User: A binder has to make up for the water it strips from a mixed surface of oily side chains, positive charges and backbone groups. That is the problem at this site on a BPSL0067 family protein from Oxalobacteraceae.

The target sequence is: MPHVYKEARQLAGHELVGSGDCVELIKAFAPGLKGVTTLAWRPGEHVVDVAHSLPVGTAIATFEDGQYPQHRTGQHAALFISSAGSGIWVMDQWKNDPKKPVVSLRHIRRQGKHLDGKWRDPSNNAEAFSVIE

The starting binder, a 72-residue minibinder, is: DKDVDAVFDVVPELVENGLSPEEQEKLAKKAKKFNPKEVKIMKILYKSMYDDLTDKQREAFEIILEKAEAAQ

Co-folded model of the target and the binder:
């Protein structure tokens, strides 16, 4: 079951939530994910495949092997806003990015895969995102 | 929510290219109706996106934002 925060557009300009880590925005606003560990997140639809019909505010994230990664870097979570031919628009936050001092709209381009079949630069690659279920 | 909806009718379209003079005028008309919060958010988005924009996108962004500010 997808988790949709219908007021996601209103978050533009909001102070960073918690430490500013991307998942803290999701846990604060996505209904049904508040108080839910990222270890419990499961991938739903692949975002770029369904973007034309995905509701504004749908919680999305990068997944590896069916789980939200627990790496130091390279994973991301956001609220879906809209699609574009070259990628997607999301509402997110990013800890320690001087260009992104608040919650804001971000365009994420498609970057494809490495030769080994893994998504390039997952946190900055529209093709790496799935709906959080 | 109507509070900032007009920003999301303007900024993505502005960035995605294909701006004709007609489309730019359409976007400018929308931006002239921005409330103060929408003007503030468009400024925030411009700063956050600046390095990723082309010269043409930056020019259009600045013109439309200037018209929105002037209408306040």
């Amino acid at each position: 079951m997808p988790h949709v925060y219908k007021e996601a557009r209103q978050l533009a300009g909001h102070e960073l939530v918690g430490s500013g880590d991307c998942v803290e925005l999701i846990k604060a606003f996505a209904p049904g994910l508040k108080g839910v560990t990222t270890l419990a997140w499961r991938p739903g639809e692949h975002v770029v495949d369904v973007a034309h019909s995905l509701p504004v505010g749908t919680a999305i994230a990068t997944f590896e092997d069916g789980q939200y990664p627990q790496h130091r870097t390279g994973q991301h979570a956001a609220l879906f806003i809209s699609s574009a031919g070259s990628g997607i628009w999301v509402m997110d936050q990013w800890k320690n990015d001087p260009k992104k001092p608040v919650v804001s709209l971000r365009h994420i381009r498609r970057q494809g895969k490495h030769l080994d079949g893994k998504w390039r630069d997952p946190s900055n690659n529209a093709e790496a995102f799935s709906v959080i279920e | 929510d109507k509070d900032v909806d007009a920003v999301f009718d303007v900024v993505p379209e502005l960035v995605e290219n294909g701006l004709s003079p007609e489309e730019q005028e359409k976007l400018a008309k929308k931006a002239k109706k921005f409330n103060p919060k929408e003007v503030k958010i468009m400024k925030i988005l411009y700063k956050s996106m600046y390095d990723d924009l082309t010269d043409k996108q930056r020019e259009a962004f600045e013109i439309i934002l200037e018209k929105a500010e002037a209408a306040q």

How are mutants to be judged?

Advisor: Each is compared with the incumbent, the best design so far. Every structure and binding verdict here comes from computation, with no experiment behind it. The first incumbent is the starting binder, which has no reliable modelled position on the target.

User: Classify the predicted effect of V4N, in the binder's first helix, as increased, decreased or unchanged binding.

Advisor: Decreased. A small hydrophobic side chain becomes a polar amide, but neither version docks convincingly, so no particular contact can be blamed.

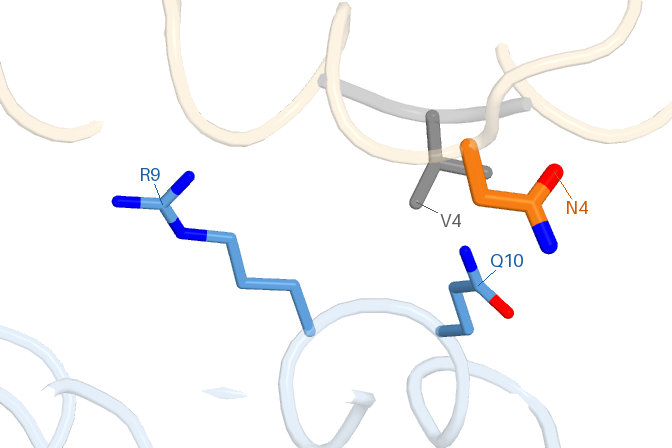
The binder's V4N mutation near target R9 and Q10, with the old side chain gray, the new one orange and target residues blue. Here and below, any dashes link polar atoms that lie close in one sampled model; only those that persist from model to model count as bonds in the text.

User: Is the V4L, D5Y mutant a weaker or stronger partner for the target?

Advisor: Weaker, the predictions suggest. The pair adds bulk to the first helix and removes a negative charge. The pose remains uncertain, and the two effects cannot be separated.

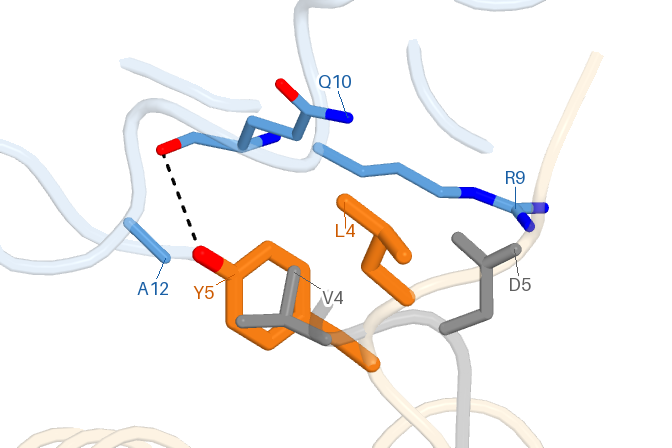
V4L and D5Y with target R9, Q10 and A12.

User: Would D1K likely compromise the binder's hold?

Advisor: Unlikely; the predicted hold stays about the same. The charge at the binder's N-terminus is reversed, but the lysine finds no lasting partner on the target. The starting design remains the incumbent.

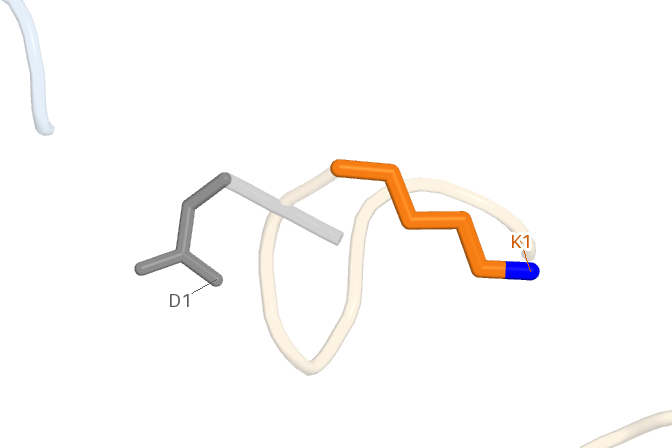
D1K, with the old binder overlaid on the new pose and no target residue near enough to draw.

User: Is the mutant with I41L, in the third helix, predicted to bind less well than the incumbent?

Advisor: Yes, weaker binding is predicted. Leucine is just as oily but branches farther from the backbone. With no trustworthy pose for either design, the cause is unclear.

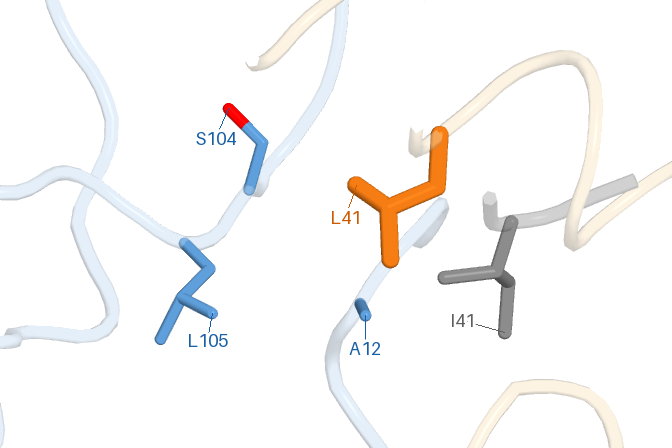
I41L with target A12, S104 and L105.

User: How would you classify the effect of V4H on binding?

Advisor: Decreased, by prediction, and the binder still fails to settle. Asparagine and histidine both fare worse than valine here, as does leucine alongside D5Y, though contacts cannot say why. V4 stays.

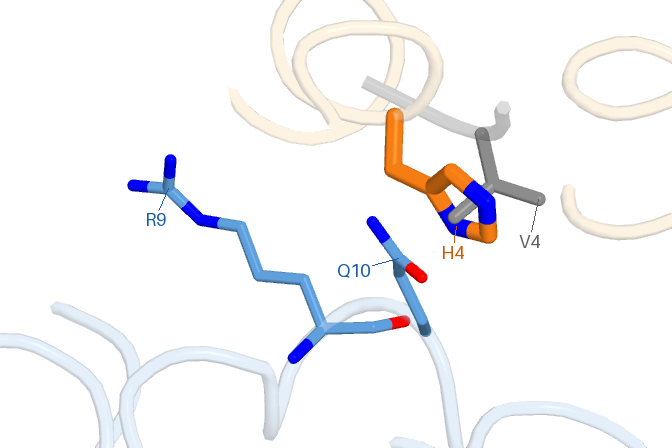
V4H with target R9 and Q10.

User: Does K33G together with V39A make a weaker or stronger partner?

Advisor: Much stronger in the prediction, and this mutant becomes the incumbent. The binder now adopts a definite pose, with its P12, M49 and L53 against target W89. Yet neither G33, in the second helix, nor A39, in the third, touches the target consistently. Trimming these side chains may change how the helices sit together, but that is an inference, and neither mutation can be credited alone.

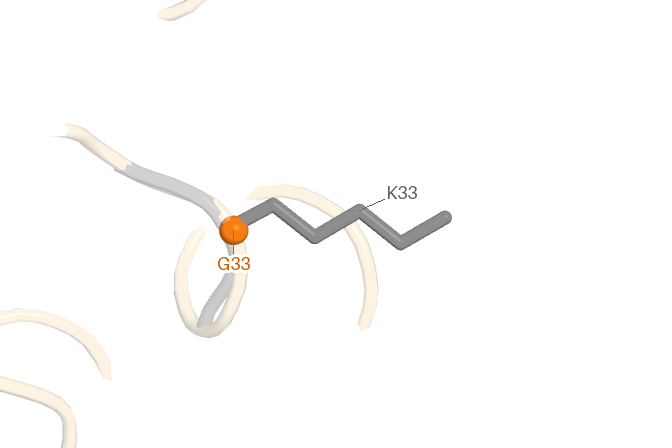
K33G, with the old binder overlaid on the new pose and no target residue near enough to draw.

User: Is M49I likely to compromise that hold?

Advisor: Yes, it is predicted to do so severely. M49, in the binder's third helix, rests on target W89, and with isoleucine the pose becomes unreliable. Methionine's long, flexible chain may follow the flat indole ring better than a shorter, branched one.

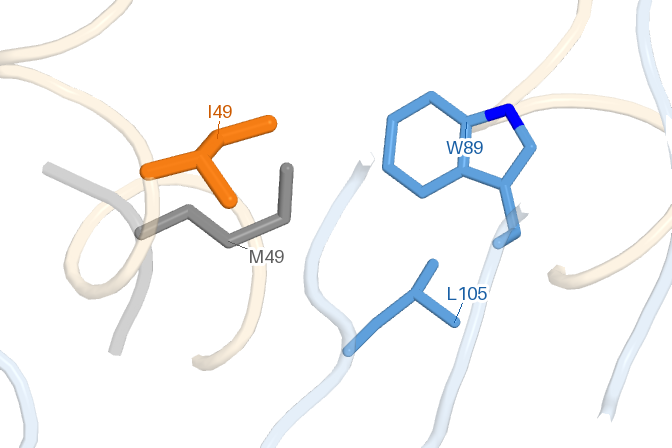
M49I with target W89 and L105.

User: Should P12Y, in the first helix, be expected to bind less well than the incumbent?

Advisor: Yes, weaker binding is expected. Proline touches target W89, whereas tyrosine lies against I81 and S82, and the binder shifts. Its V4 gains target Q10, and its S48 and D52 hydrogen bond to the backbone of L105 and H107. In exchange, binder D1, E16 and L45 lose Q10, H107 and A12, respectively. The trade apparently does not pay, so P12 stays.

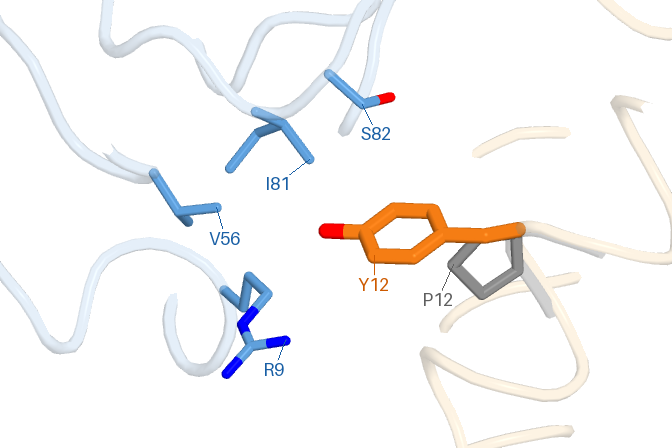
P12Y with target R9, V56, I81 and S82, the old binder overlaid on the new pose.

User: Does S48M, in the third helix, leave binding increased, decreased or unchanged?

Advisor: Sharply decreased, as modelled. The serine only grazes target V102 and S104, and with methionine the binder has no dependable pose. Perhaps this docking arrangement has no room for the longer side chain.

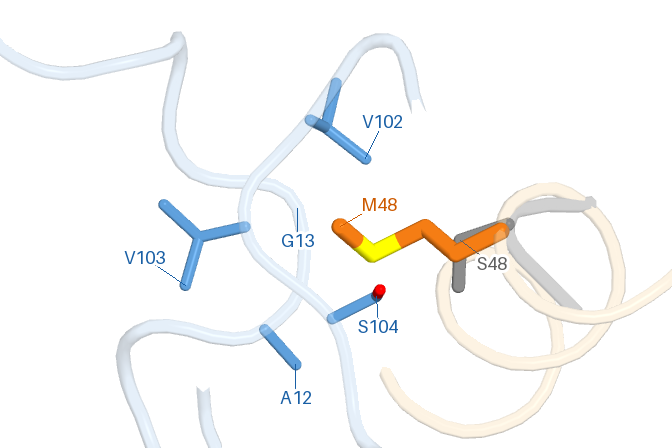
S48M with target A12, G13, V102, V103 and S104, the mutant overlaid on the earlier design's pose.

User: Is the P12F mutant a weaker or stronger partner?

Advisor: Stronger, according to the prediction, so F12 joins G33 and A39 in the incumbent. Phenylalanine keeps proline's contact with target W89 and adds I81 and S82. The binder shifts, giving up the same contacts as with tyrosine, while its V4 meets Q10 and its E16 and S48 hydrogen bond to the backbone of G85 and L105. Tyrosine misses W89, so a ring without a hydroxyl seems to fit this largely oily patch better.

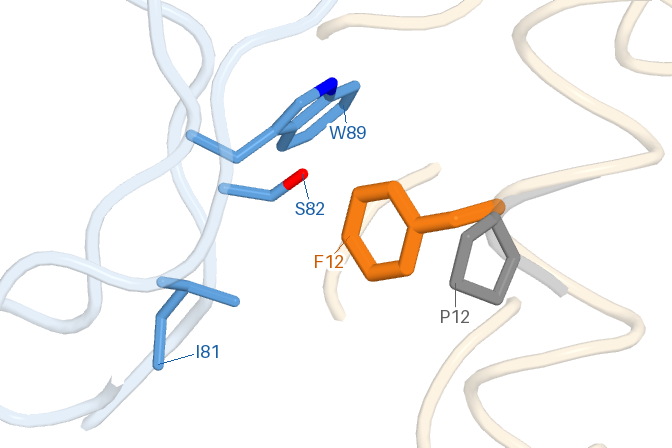
P12F with target I81, S82 and W89, the old binder overlaid on the new pose.

User: Would F8Y with F12H, both in the first helix, likely loosen the hold?

Advisor: Yes, a looser hold is predicted. Y8 still lies against target R9 and adds a hydrogen bond to its backbone. H12, however, only brushes I81 and S82 and leaves W89, and binder D52 loses its salt bridge to K100. The smaller, more polar ring at 12 is a plausible culprit, though the pairing leaves that open.

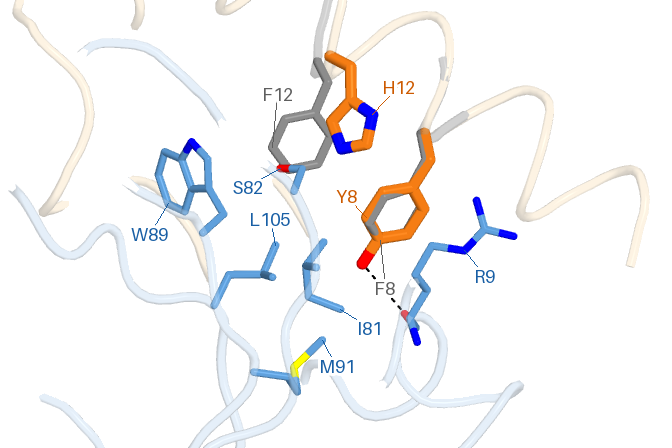
F8Y and F12H with target R9, I81, S82, W89, M91 and L105.

User: Is poorer binding expected from S48N with D51L, in the third helix?

Advisor: Yes, poorer binding is expected. N48 trades serine's hydrogen bond to the target's L105 backbone for contact with G13 and V102, and L51 leans on K99, which aspartate hardly reached. The binder moves, bringing F8 onto I81 and both F8 and F12 onto L105. But its E16 loses the G85 bond, and its D52 loses W89 and K100. Those losses may outweigh the new packing.

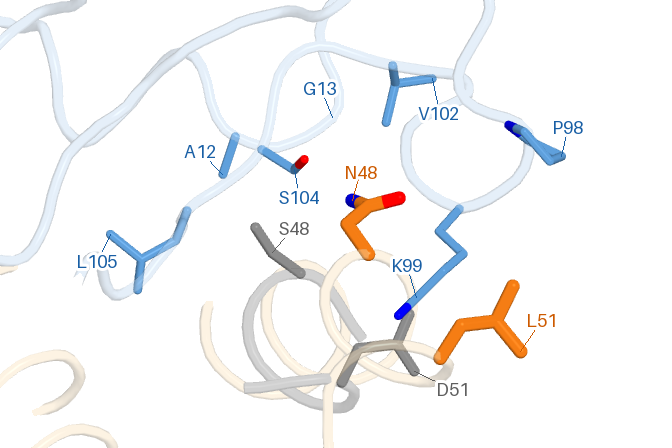
S48N and D51L with target A12, G13, K99, V102, S104 and L105.

User: Classify the effect of F12S on binding.

Advisor: Greatly decreased, in the prediction. Where phenylalanine spans target I81, S82 and W89, serine scarcely reaches S82, and binder E16 again loses its bond to G85. This single mutation supports the idea that position 12 needs to cover the patch with nonpolar surface.

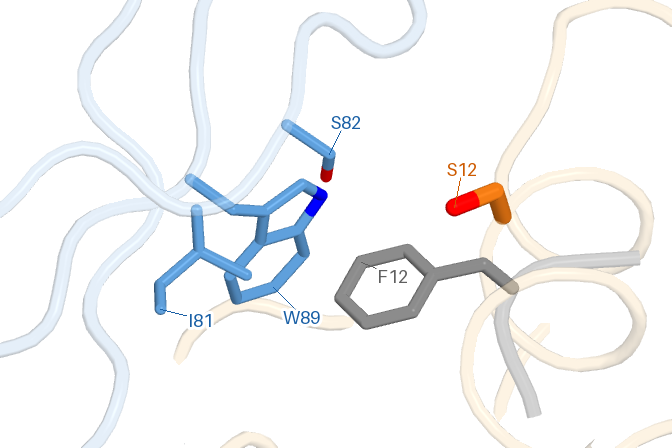
F12S with target I81, S82 and W89.

User: Is L53A, in the loop after the third helix, a weaker or stronger partner?

Advisor: Far weaker, it appears from the model. The leucine sits against target W89, and with alanine the binder has no convincing pose. A lone methyl group probably cannot cover the ring, which suggests that even a loop residue can be an anchor.

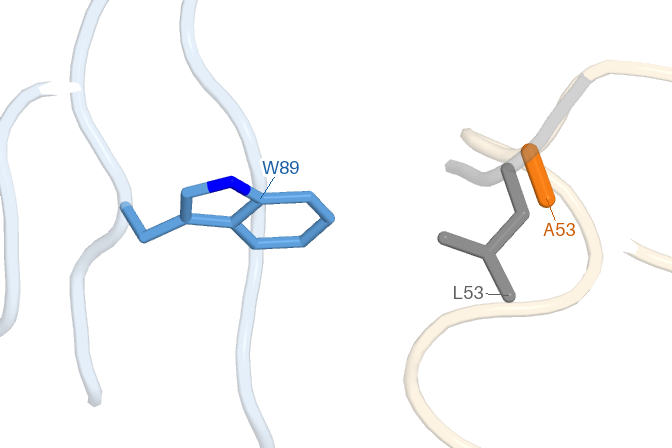
L53A with target W89.

User: Would M49I, now paired with I63E in the fourth helix, likely compromise the hold?

Advisor: Yes, the predicted hold weakens. Isoleucine keeps methionine's contacts with target W89 and L105, and position 63 has no steady contact before or after. Binder F8, F12 and L45 gain L105, but E16 loses its G85 bond and D52 leaves W89 and R106. Isoleucine may seat the helix differently, consistent with its earlier setback, although I63E could contribute by disturbing the binder's fold.

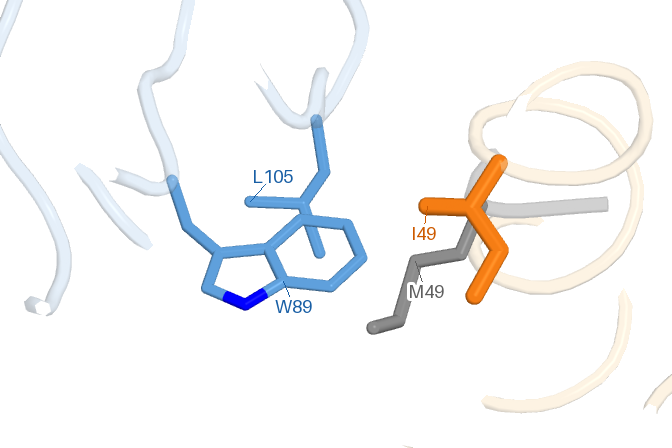
M49I with target W89 and L105.

User: Is F8V expected to bind less well than the incumbent?

Advisor: Yes, much weaker binding is expected. Valine still touches target R9, but the pose changes: binder V4 leaves R9, D5 loses its salt bridge to it, and F12 slips off S82. New contacts from binder F12, E16 and L45 to L105, S82 and A12 do not compensate. A broad ring lying along the arginine may hold it in place for its neighbors.

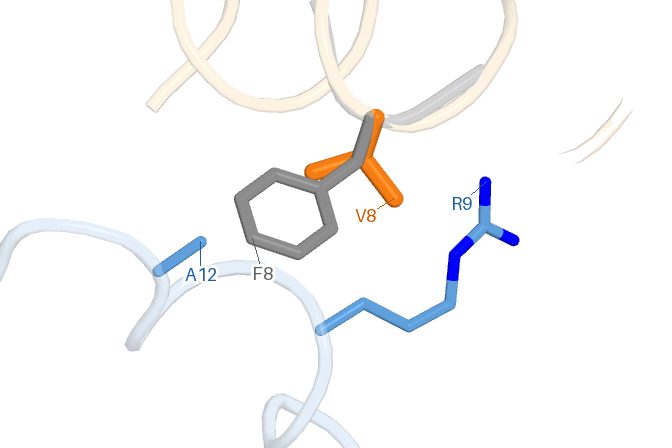
F8V with target R9 and A12, the old binder overlaid on the new pose.

User: With F12 in the incumbent, is binding increased, decreased or unchanged by S48M?

Advisor: Greatly increased, by prediction, and the mutation is kept. Serine's hydrogen bond to the target's L105 backbone gives way to methionine packing across A12, S104 and L105. Binder D1 gains Q10, F8 gains L105, and D9 forms a salt bridge with R9, while the contacts of binder E16 with G85, I44 with A12 and D52 with R106 disappear. The same mutation did badly beside P12, so the shift that came with F12 probably places methionine where it can fit.

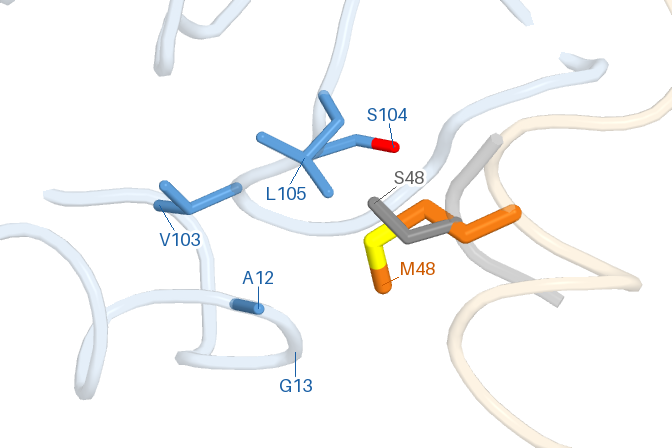
S48M with target A12, G13, V103, S104 and L105.

User: Is the D9S mutant, in the first helix, a weaker or stronger partner?

Advisor: Apparently neither; predicted binding is about the same, and the incumbent keeps D9. The salt bridge with target R9 goes, and serine makes no steady contact in its place. The bridge may be dispensable because binder D5 also pairs with R9 in the incumbent.

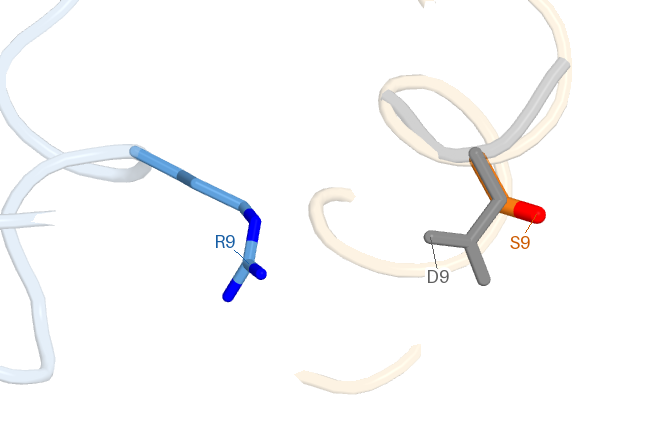
D9S with target R9.

User: Which design comes out best overall?

Advisor: The one carrying P12F, K33G, V39A and S48M. It has a confidently modelled interface and is predicted to bind far better than the start.

Its sequence is: DKDVDAVFDVVFELVENGLSPEEQEKLAKKAKGFNPKEAKIMKILYKMMYDDLTDKQREAFEIILEKAEAAQ

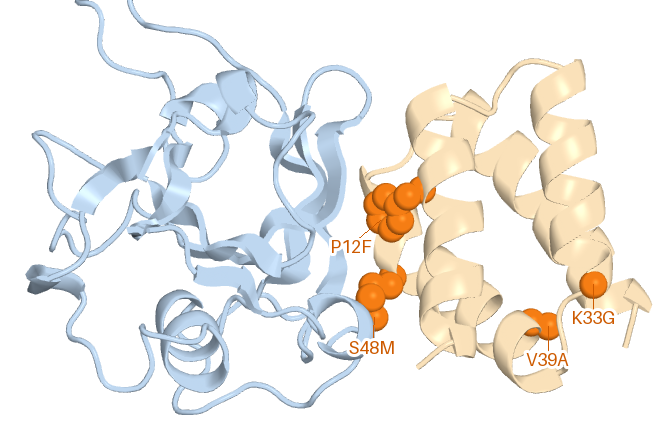
The whole final complex, with the target pale blue, the binder pale orange and side chains that differ from the start as orange spheres.

User: What does this target want from a binder?

Advisor: The predictions favor nonpolar coverage of target W89 and L105. Binder F12 and M49 touch both, with F12 extending to I81 and S82, while V15 and L53 add to the cover on W89. Methionine at 48 reaches A12, S104 and L105, but is favored only with F12 in place. Away from the interface, G33 and A39 are favored as a pair.

At target R9 and Q10, the modelled binder offers a large ring at 8 and a valine at 4, with D5 supplying an opposite charge and D9 apparently optional. Polar contacts complete the rim: binder E16 hydrogen bonds to S82, and D52 pairs with K100 and bonds to the H107 backbone.

The predictions argue against shrinking F8 or L53, placing tyrosine or a small polar residue at 12, and replacing M49 with isoleucine. They favor side chains shaped to the surface in the pose the binder takes, since added bulk or an extra hydrogen bond is no guarantee of improvement.